The starting design is an antibody Fv that has no settled position on its target, a VRR-NUC domain-containing protein: the modelling cannot place it with confidence. All structures here are computed, as is every verdict on whether a mutation strengthens binding, weakens it or leaves it alone; nothing is measured.

Target sequence: MREKQVEQALVKAVKARGGICPKFVSPGLSGVPDRLVLMPNRKMGFVEVKAPGKKPRALQLYRMKQLTDLGFKCFVLDEVEQIPALIEKIGGGDV

Starting design: VH: EVQLVQSGAEVKKPGASVKVSCKASGYTFTDHVMHWVRQAPGQGLEWIGGIDPEEGVTYYRRKFQGRVTMTADTSTSTVYMELSSLRSEDTAVYYCARAEVIVEPLSIFLPYWGQGTLVTVSS VL: DVQVTQSPSSLSASVGDRVTITCRSSQSLLDSNGVNSLSWYLHKPGKAPQLLIYDASIRESGVPDRFSGSGSGTDFTLTISSLQPEDFATYYCLQLRVPGLTFGQGTKVEIK

HC and LC denote the antibody's heavy and light chains, each numbered sequentially rather than by an antibody convention. Each variant is built on, and compared with, the parent sequence, meaning the best design up to that point.

## Variant 1: HC position 55

With aspartate in place of HC Glu55, in CDR-H2, the design ranks worse. The mutation keeps the negative charge and shortens the side chain by one carbon. Neither version can be placed reliably on the target, so contacts cannot explain the difference. The starting design remains the parent sequence.

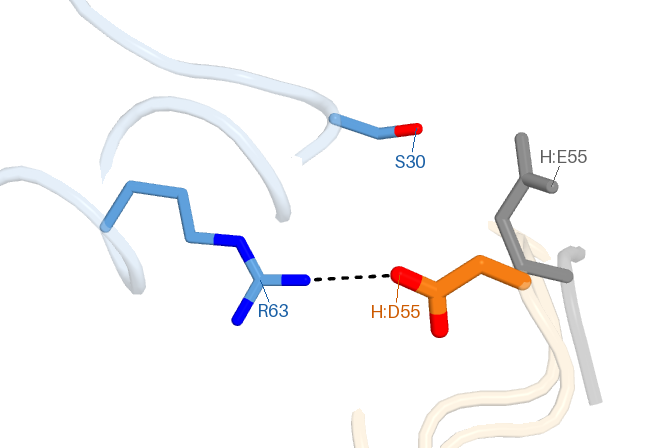
Aspartate in place of HC Glu55, superimposed, with target Ser30 and Arg63; close-ups show the old side chain in gray, the new one in orange and target residues in blue. Dashes in these pictures mark polar contacts in a single prediction; the discussion ignores those that don't recur across predictions.

## Variant 2: HC position 33

Tryptophan in place of HC Val33, in CDR-H1, is predicted to improve binding greatly. The antibody now takes up a defined position, with the tryptophan resting against target Ala58 and Tyr62, both in a helix. The broad indole ring probably supplies an anchoring surface that the small valine cannot. This variant becomes the parent sequence.

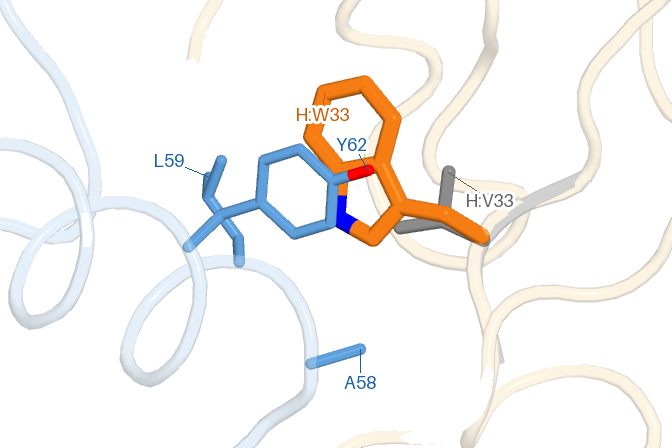
Tryptophan in place of HC Val33, superimposed, with target Ala58, Leu59 and Tyr62.

## Variant 3: LC position 32

Glutamine in place of LC Ser32, in CDR-L1, ranks worse. The serine lies against target Thr68 and Gly71, shares a backbone-to-backbone hydrogen bond with that threonine, and hydrogen-bonds to the backbone of target Phe72. Glutamine extends the packing to target Phe72 and Lys73 but loses the bond to Phe72. Touching more surface apparently does not compensate for the fit of a small residue beside this target loop. Serine stays.

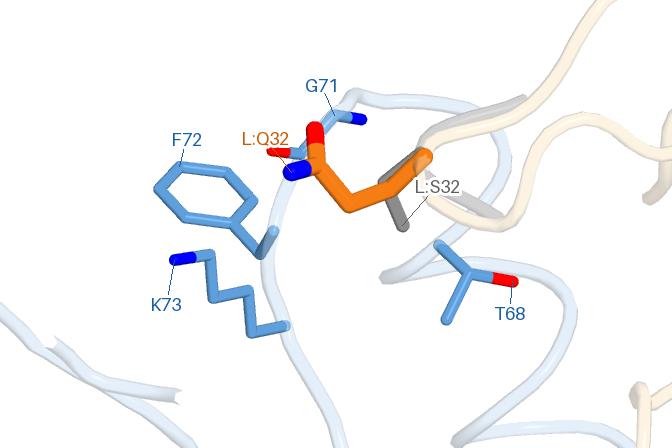
Glutamine in place of LC Ser32, with target Thr68, Gly71, Phe72 and Lys73.

## Variant 4: LC position 98

Lysine in place of LC Val98, in CDR-L3, is predicted to impair binding severely. The valine nestles among target Tyr62, Lys65 and Gln66, while its backbone hydrogen-bonds to target Asp69. With lysine, the antibody no longer docks convincingly. A long, positively charged side chain is probably a poor match for a snug site bordered by the target's own lysine. The mutation is dropped.

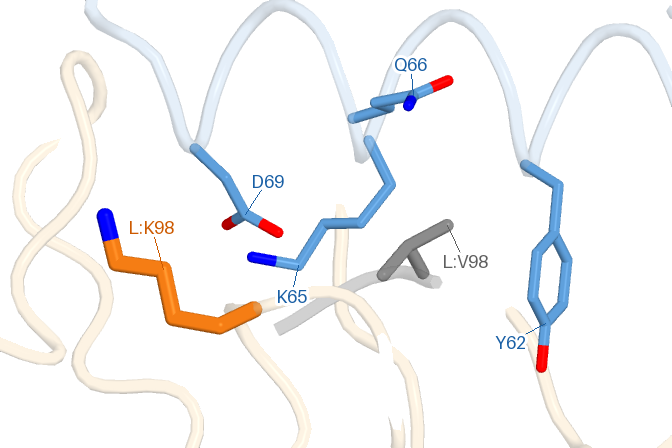
Lysine in place of LC Val98, superimposed, with target Tyr62, Lys65, Gln66 and Asp69.

## Variant 5: HC position 54

Tryptophan in place of HC Glu54, in CDR-H2, leaves the ranking about the same. The glutamate only grazes target Arg57. Tryptophan lies against that arginine, but neighbouring HC Glu55 loses its salt bridge to it. The gain and loss may roughly cancel, and the parent sequence is unchanged.

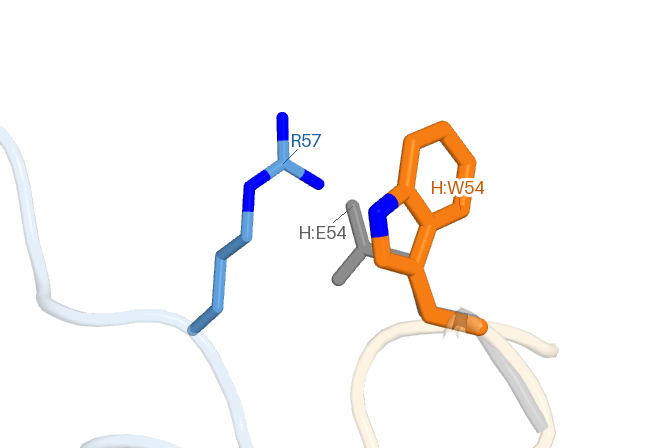
Tryptophan in place of HC Glu54, with target Arg57.

## Variant 6: LC positions 32 and 98

Glycine in place of LC Ser32, together with proline in place of LC Val98, ranks about level with the parent sequence. Glycine retains only the backbone bond to target Thr68, while adjacent LC Asn33 gains a hydrogen bond to the backbone of target Cys74. Proline still meets target Tyr62 and Lys65 but loses target Gln66 and the bond to target Asp69, as expected of a residue with no backbone NH. The mutations could be individually neutral or could offset each other. The pair is not carried forward.

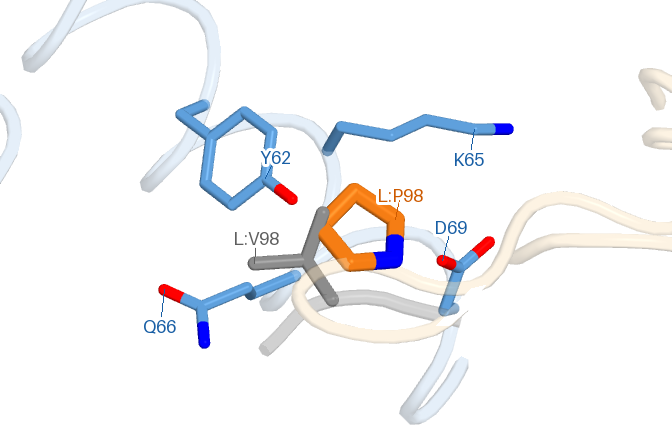
Proline in place of LC Val98, with target Tyr62, Lys65, Gln66 and Asp69.

## Variant 7: LC position 31

With serine in place of LC Asp31, in CDR-L1, the design ranks better. The aspartate forms a salt bridge with target Lys65, but also sits close to the like charge of target Asp69. Serine sheds both interactions and keeps the contact with target Thr68. Elsewhere, the backbone of LC Leu96 gains a hydrogen bond to target Lys65, and LC Pro99 meets target Tyr62. Relief from repulsion, along with these new contacts, plausibly outweighs the lost salt bridge. This becomes the parent sequence.

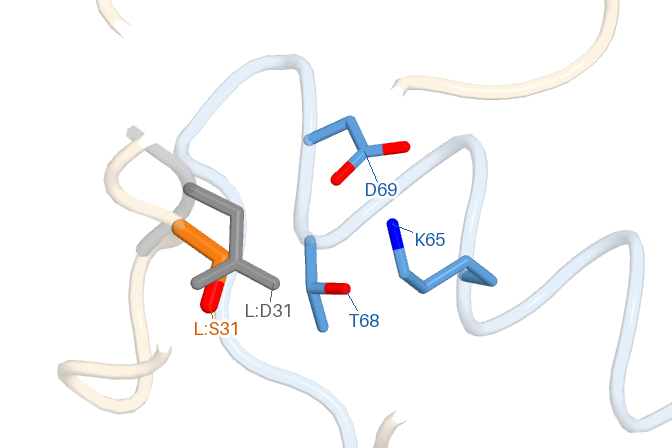
Serine in place of LC Asp31, with target Lys65, Thr68 and Asp69.

## Variant 8: HC position 55

Aspartate in place of HC Glu55, now made in the current parent sequence, ranks far worse. Here the glutamate forms a salt bridge with target Arg57 and leans on target Leu59, whereas the aspartate variant has no dependable placement. The shorter side chain may be unable to serve both partners. Loss of the salt bridge alone is an unlikely explanation, since variant 5 loses it without a net penalty. Glutamate is retained.

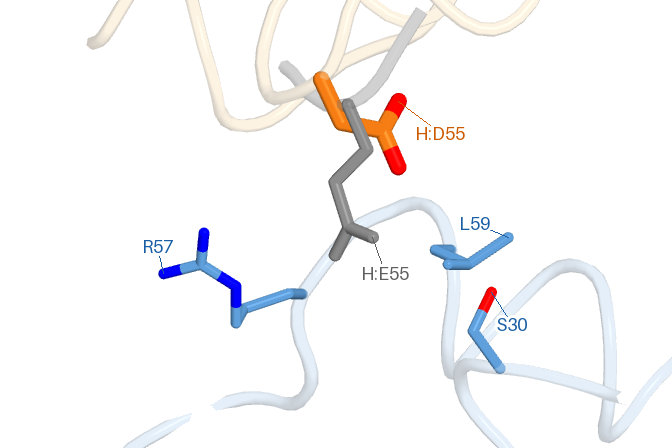
Aspartate in place of HC Glu55, with target Ser30, Arg57 and Leu59.

## Variant 9: HC position 33 and LC position 31

Combining methionine in place of HC Trp33 with leucine in place of LC Ser31 is predicted to impair binding sharply. In the parent sequence, the tryptophan covers target Ala58 and Tyr62 and hydrogen-bonds to the alanine's backbone, while the serine touches target Thr68. The variant's position is uncertain. Methionine has neither the flat ring nor its hydrogen-bond donor, making it a likely cause, although the bulkier leucine may contribute. Neither mutation is kept.

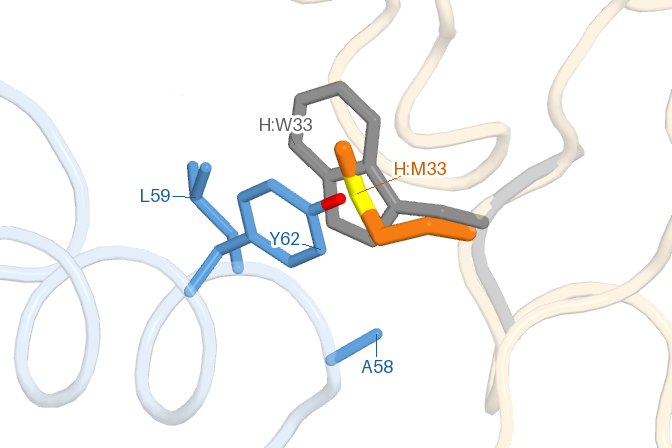
Methionine in place of HC Trp33, with target Ala58, Leu59 and Tyr62.

## Variant 10: HC position 106

Aspartate in place of HC Leu106, in CDR-H3, ranks far worse. The leucine presses against target Met64 and Lys65, and without it no trustworthy complex emerges. Although a nearby lysine might seem to invite an acid, this spot probably offers mainly nonpolar surface, from the methionine and the lysine's carbon chain, where burying a charge is costly. Leucine stays.

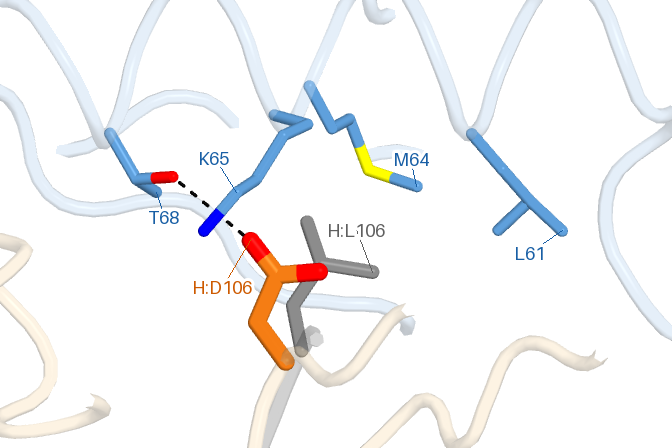
Aspartate in place of HC Leu106, with target Leu61, Met64, Lys65 and Thr68.

## Variant 11: HC position 101 and LC position 32

Phenylalanine in place of HC Val101, in CDR-H3, and glycine in place of LC Ser32 are together predicted to improve binding. Where valine reaches only target Leu61, the aromatic ring also reaches target Tyr62. Glycine gives up the serine's contacts with target Gly71 and Phe72 but holds the backbone bond to target Thr68.

Other residues adjust too. LC Asn33 now touches target Thr68 and bonds to the backbone of target Cys74, HC Glu104 gains a salt bridge with target Lys89, and HC Leu106 loses contact with target Lys65. The bond to target Cys74 also appears in variant 6, suggesting that glycine lets CDR-L1 settle differently. Neither mutation can be credited alone, and both enter the parent sequence.

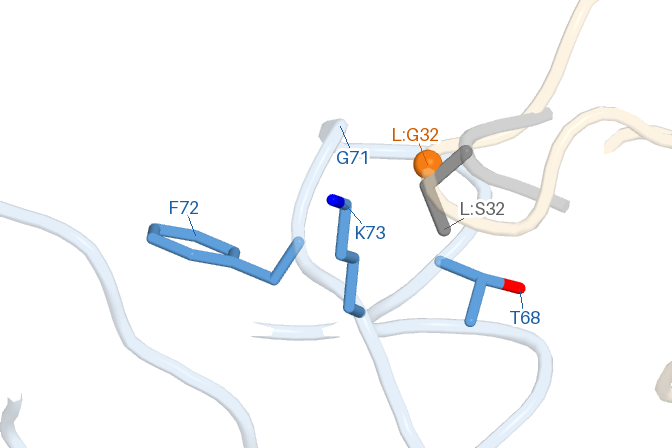
Glycine in place of LC Ser32, with target Thr68, Gly71, Phe72 and Lys73.

## Variant 12: HC position 59

Phenylalanine in place of HC Tyr59, in CDR-H2, makes little difference to predicted binding. Removing the hydroxyl removes a hydrogen bond to target Arg63, while the ring stays against target Tyr62. That bond therefore seems to add little, perhaps because water can satisfy the same groups. The parent sequence keeps tyrosine.

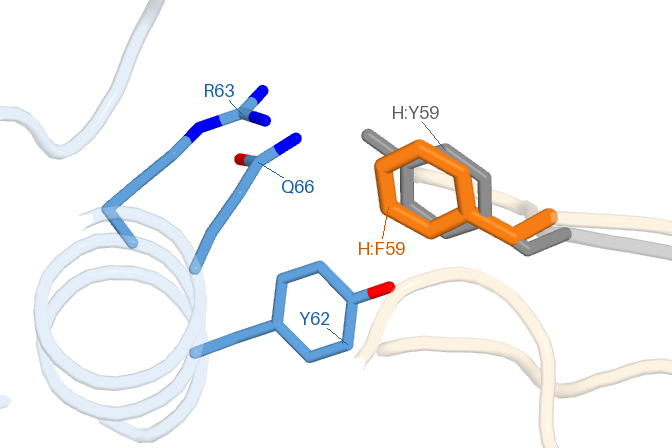
Phenylalanine in place of HC Tyr59, with target Tyr62, Arg63 and Gln66.

## Variant 13: LC position 97

With histidine in place of LC Arg97, in CDR-L3, the ranking is essentially unchanged. Both residues lie against target Asp69 and hydrogen-bond to its backbone. Arginine's full positive charge thus appears dispensable, even beside an acidic residue. The mutation is not adopted.

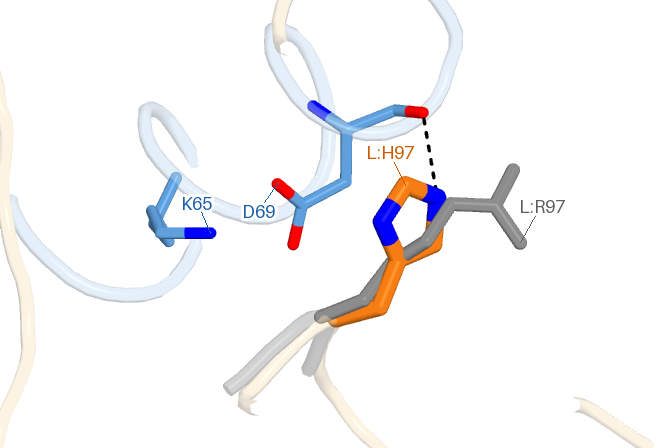
Histidine in place of LC Arg97, with target Lys65 and Asp69.

## Variant 14: HC position 101 and LC position 98

Leucine in place of HC Phe101, paired with tyrosine in place of LC Val98, ranks far worse. Leucine keeps target Leu61 but loses target Tyr62. The new tyrosine lies against target Gln66 and Asp69, preserving the backbone hydrogen bond but abandoning the valine's contacts with target Tyr62 and Lys65. The salt bridge from HC Glu104 to target Lys89 also disappears. Tyrosine may be too large for the valine's niche, though the two mutations' effects cannot be separated. Both are discarded.

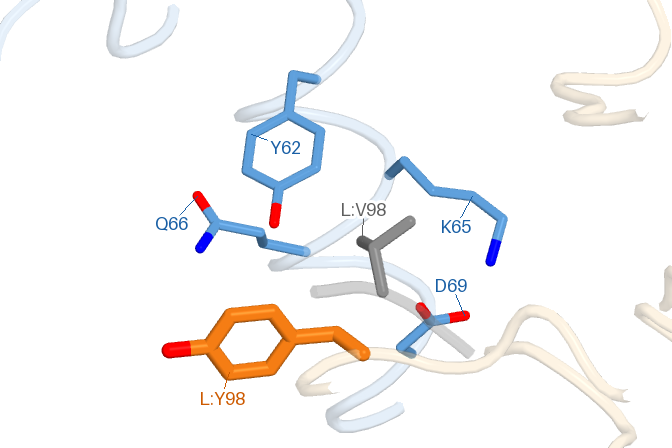
Tyrosine in place of LC Val98, with target Tyr62, Lys65, Gln66 and Asp69.

## Variant 15: LC position 32

Threonine in place of LC Gly32 is predicted to impair binding. It touches target Gly71 and Phe72 and bonds to the latter's backbone, but loses the backbone bond to target Thr68. LC Asn33 lets go of target Thr68 and Cys74, and HC Glu104 of target Lys89, although HC Leu106 regains target Lys65. The branched side chain probably disfavors the loop shape that glycine allows. Glycine remains.

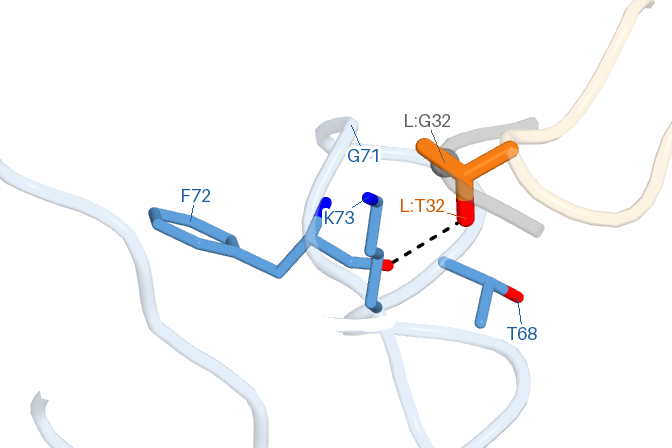
Threonine in place of LC Gly32, with target Thr68, Gly71, Phe72 and Lys73.

## Variant 16: HC positions 30 and 101

Valine in place of HC Thr30, in CDR-H1, plus tyrosine in place of HC Phe101 ranks on a par with the parent sequence. Either residue at HC position 30 merely brushes target Ala58. The tyrosine keeps target Leu61 but loses target Tyr62, and HC Trp33 loses its bond to the backbone of target Ala58. The contacts do not explain why these losses cost so little. The parent sequence stands.

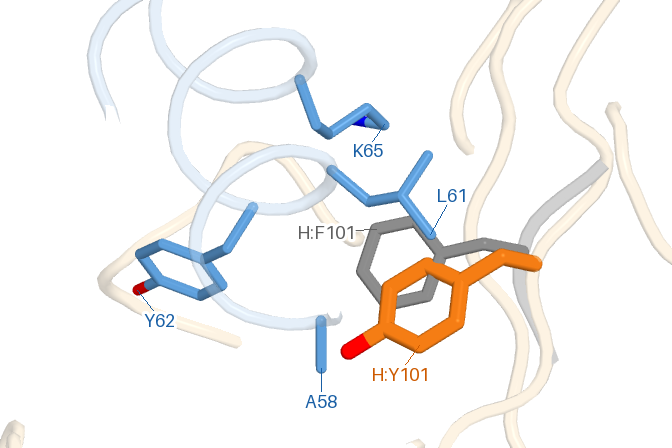
Tyrosine in place of HC Phe101, with target Ala58, Leu61, Tyr62 and Lys65.

## What the target asks of a binder

The best design overall is variant 11, which differs from the start by HC Trp33, HC Phe101, LC Ser31 and LC Gly32. It ranks far better than the starting design, and its interface is predicted with moderate confidence.

Its sequence: VH: EVQLVQSGAEVKKPGASVKVSCKASGYTFTDHWMHWVRQAPGQGLEWIGGIDPEEGVTYYRRKFQGRVTMTADTSTSTVYMELSSLRSEDTAVYYCARAEFIVEPLSIFLPYWGQGTLVTVSS VL: DVQVTQSPSSLSASVGDRVTITCRSSQSLLSGNGVNSLSWYLHKPGKAPQLLIYDASIRESGVPDRFSGSGSGTDFTLTISSLQPEDFATYYCLQLRVPGLTFGQGTKVEIK

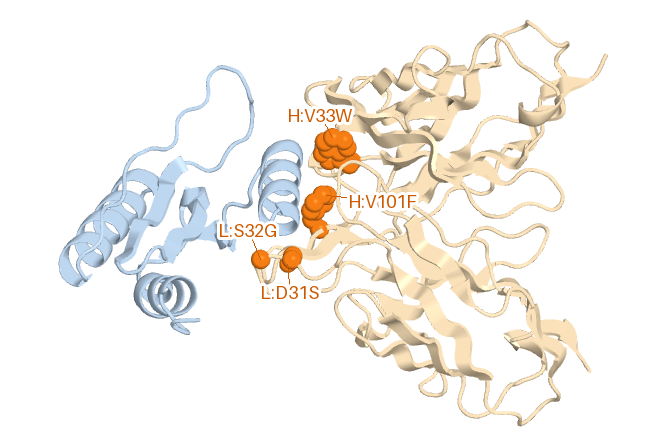
The whole final complex, with the target in pale blue, the antibody in pale orange and side chains that differ from the start as orange spheres.

The predictions favor a binder that covers the target's helical stretch from Ala58 to Asp69, with nonpolar side chains gathered around target Tyr62. Tryptophan at HC position 33 has the clearest support. Alongside it, the models favor aromatic rings at HC positions 59 and 101, a compact nonpolar residue such as valine at LC position 98, and hydrophobic HC Leu106 against target Met64.

At the edges, they favor the full reach of HC Glu55 toward target Arg57 and Leu59, and the best design also pairs HC Glu104 with target Lys89. In CDR-L1, small, uncharged residues fare best: LC Ser31 and Gly32 sit at target Thr68, with LC Asn33 reaching the backbone of target Cys74. HC positions 30 and 54 and LC position 97 appear more tolerant.

The predictions argue against aspartate at HC position 106 or LC position 31, lysine and possibly large rings at LC position 98, a shorter acid at HC position 55, and longer or branched side chains at LC position 32, even when these touch more of the target.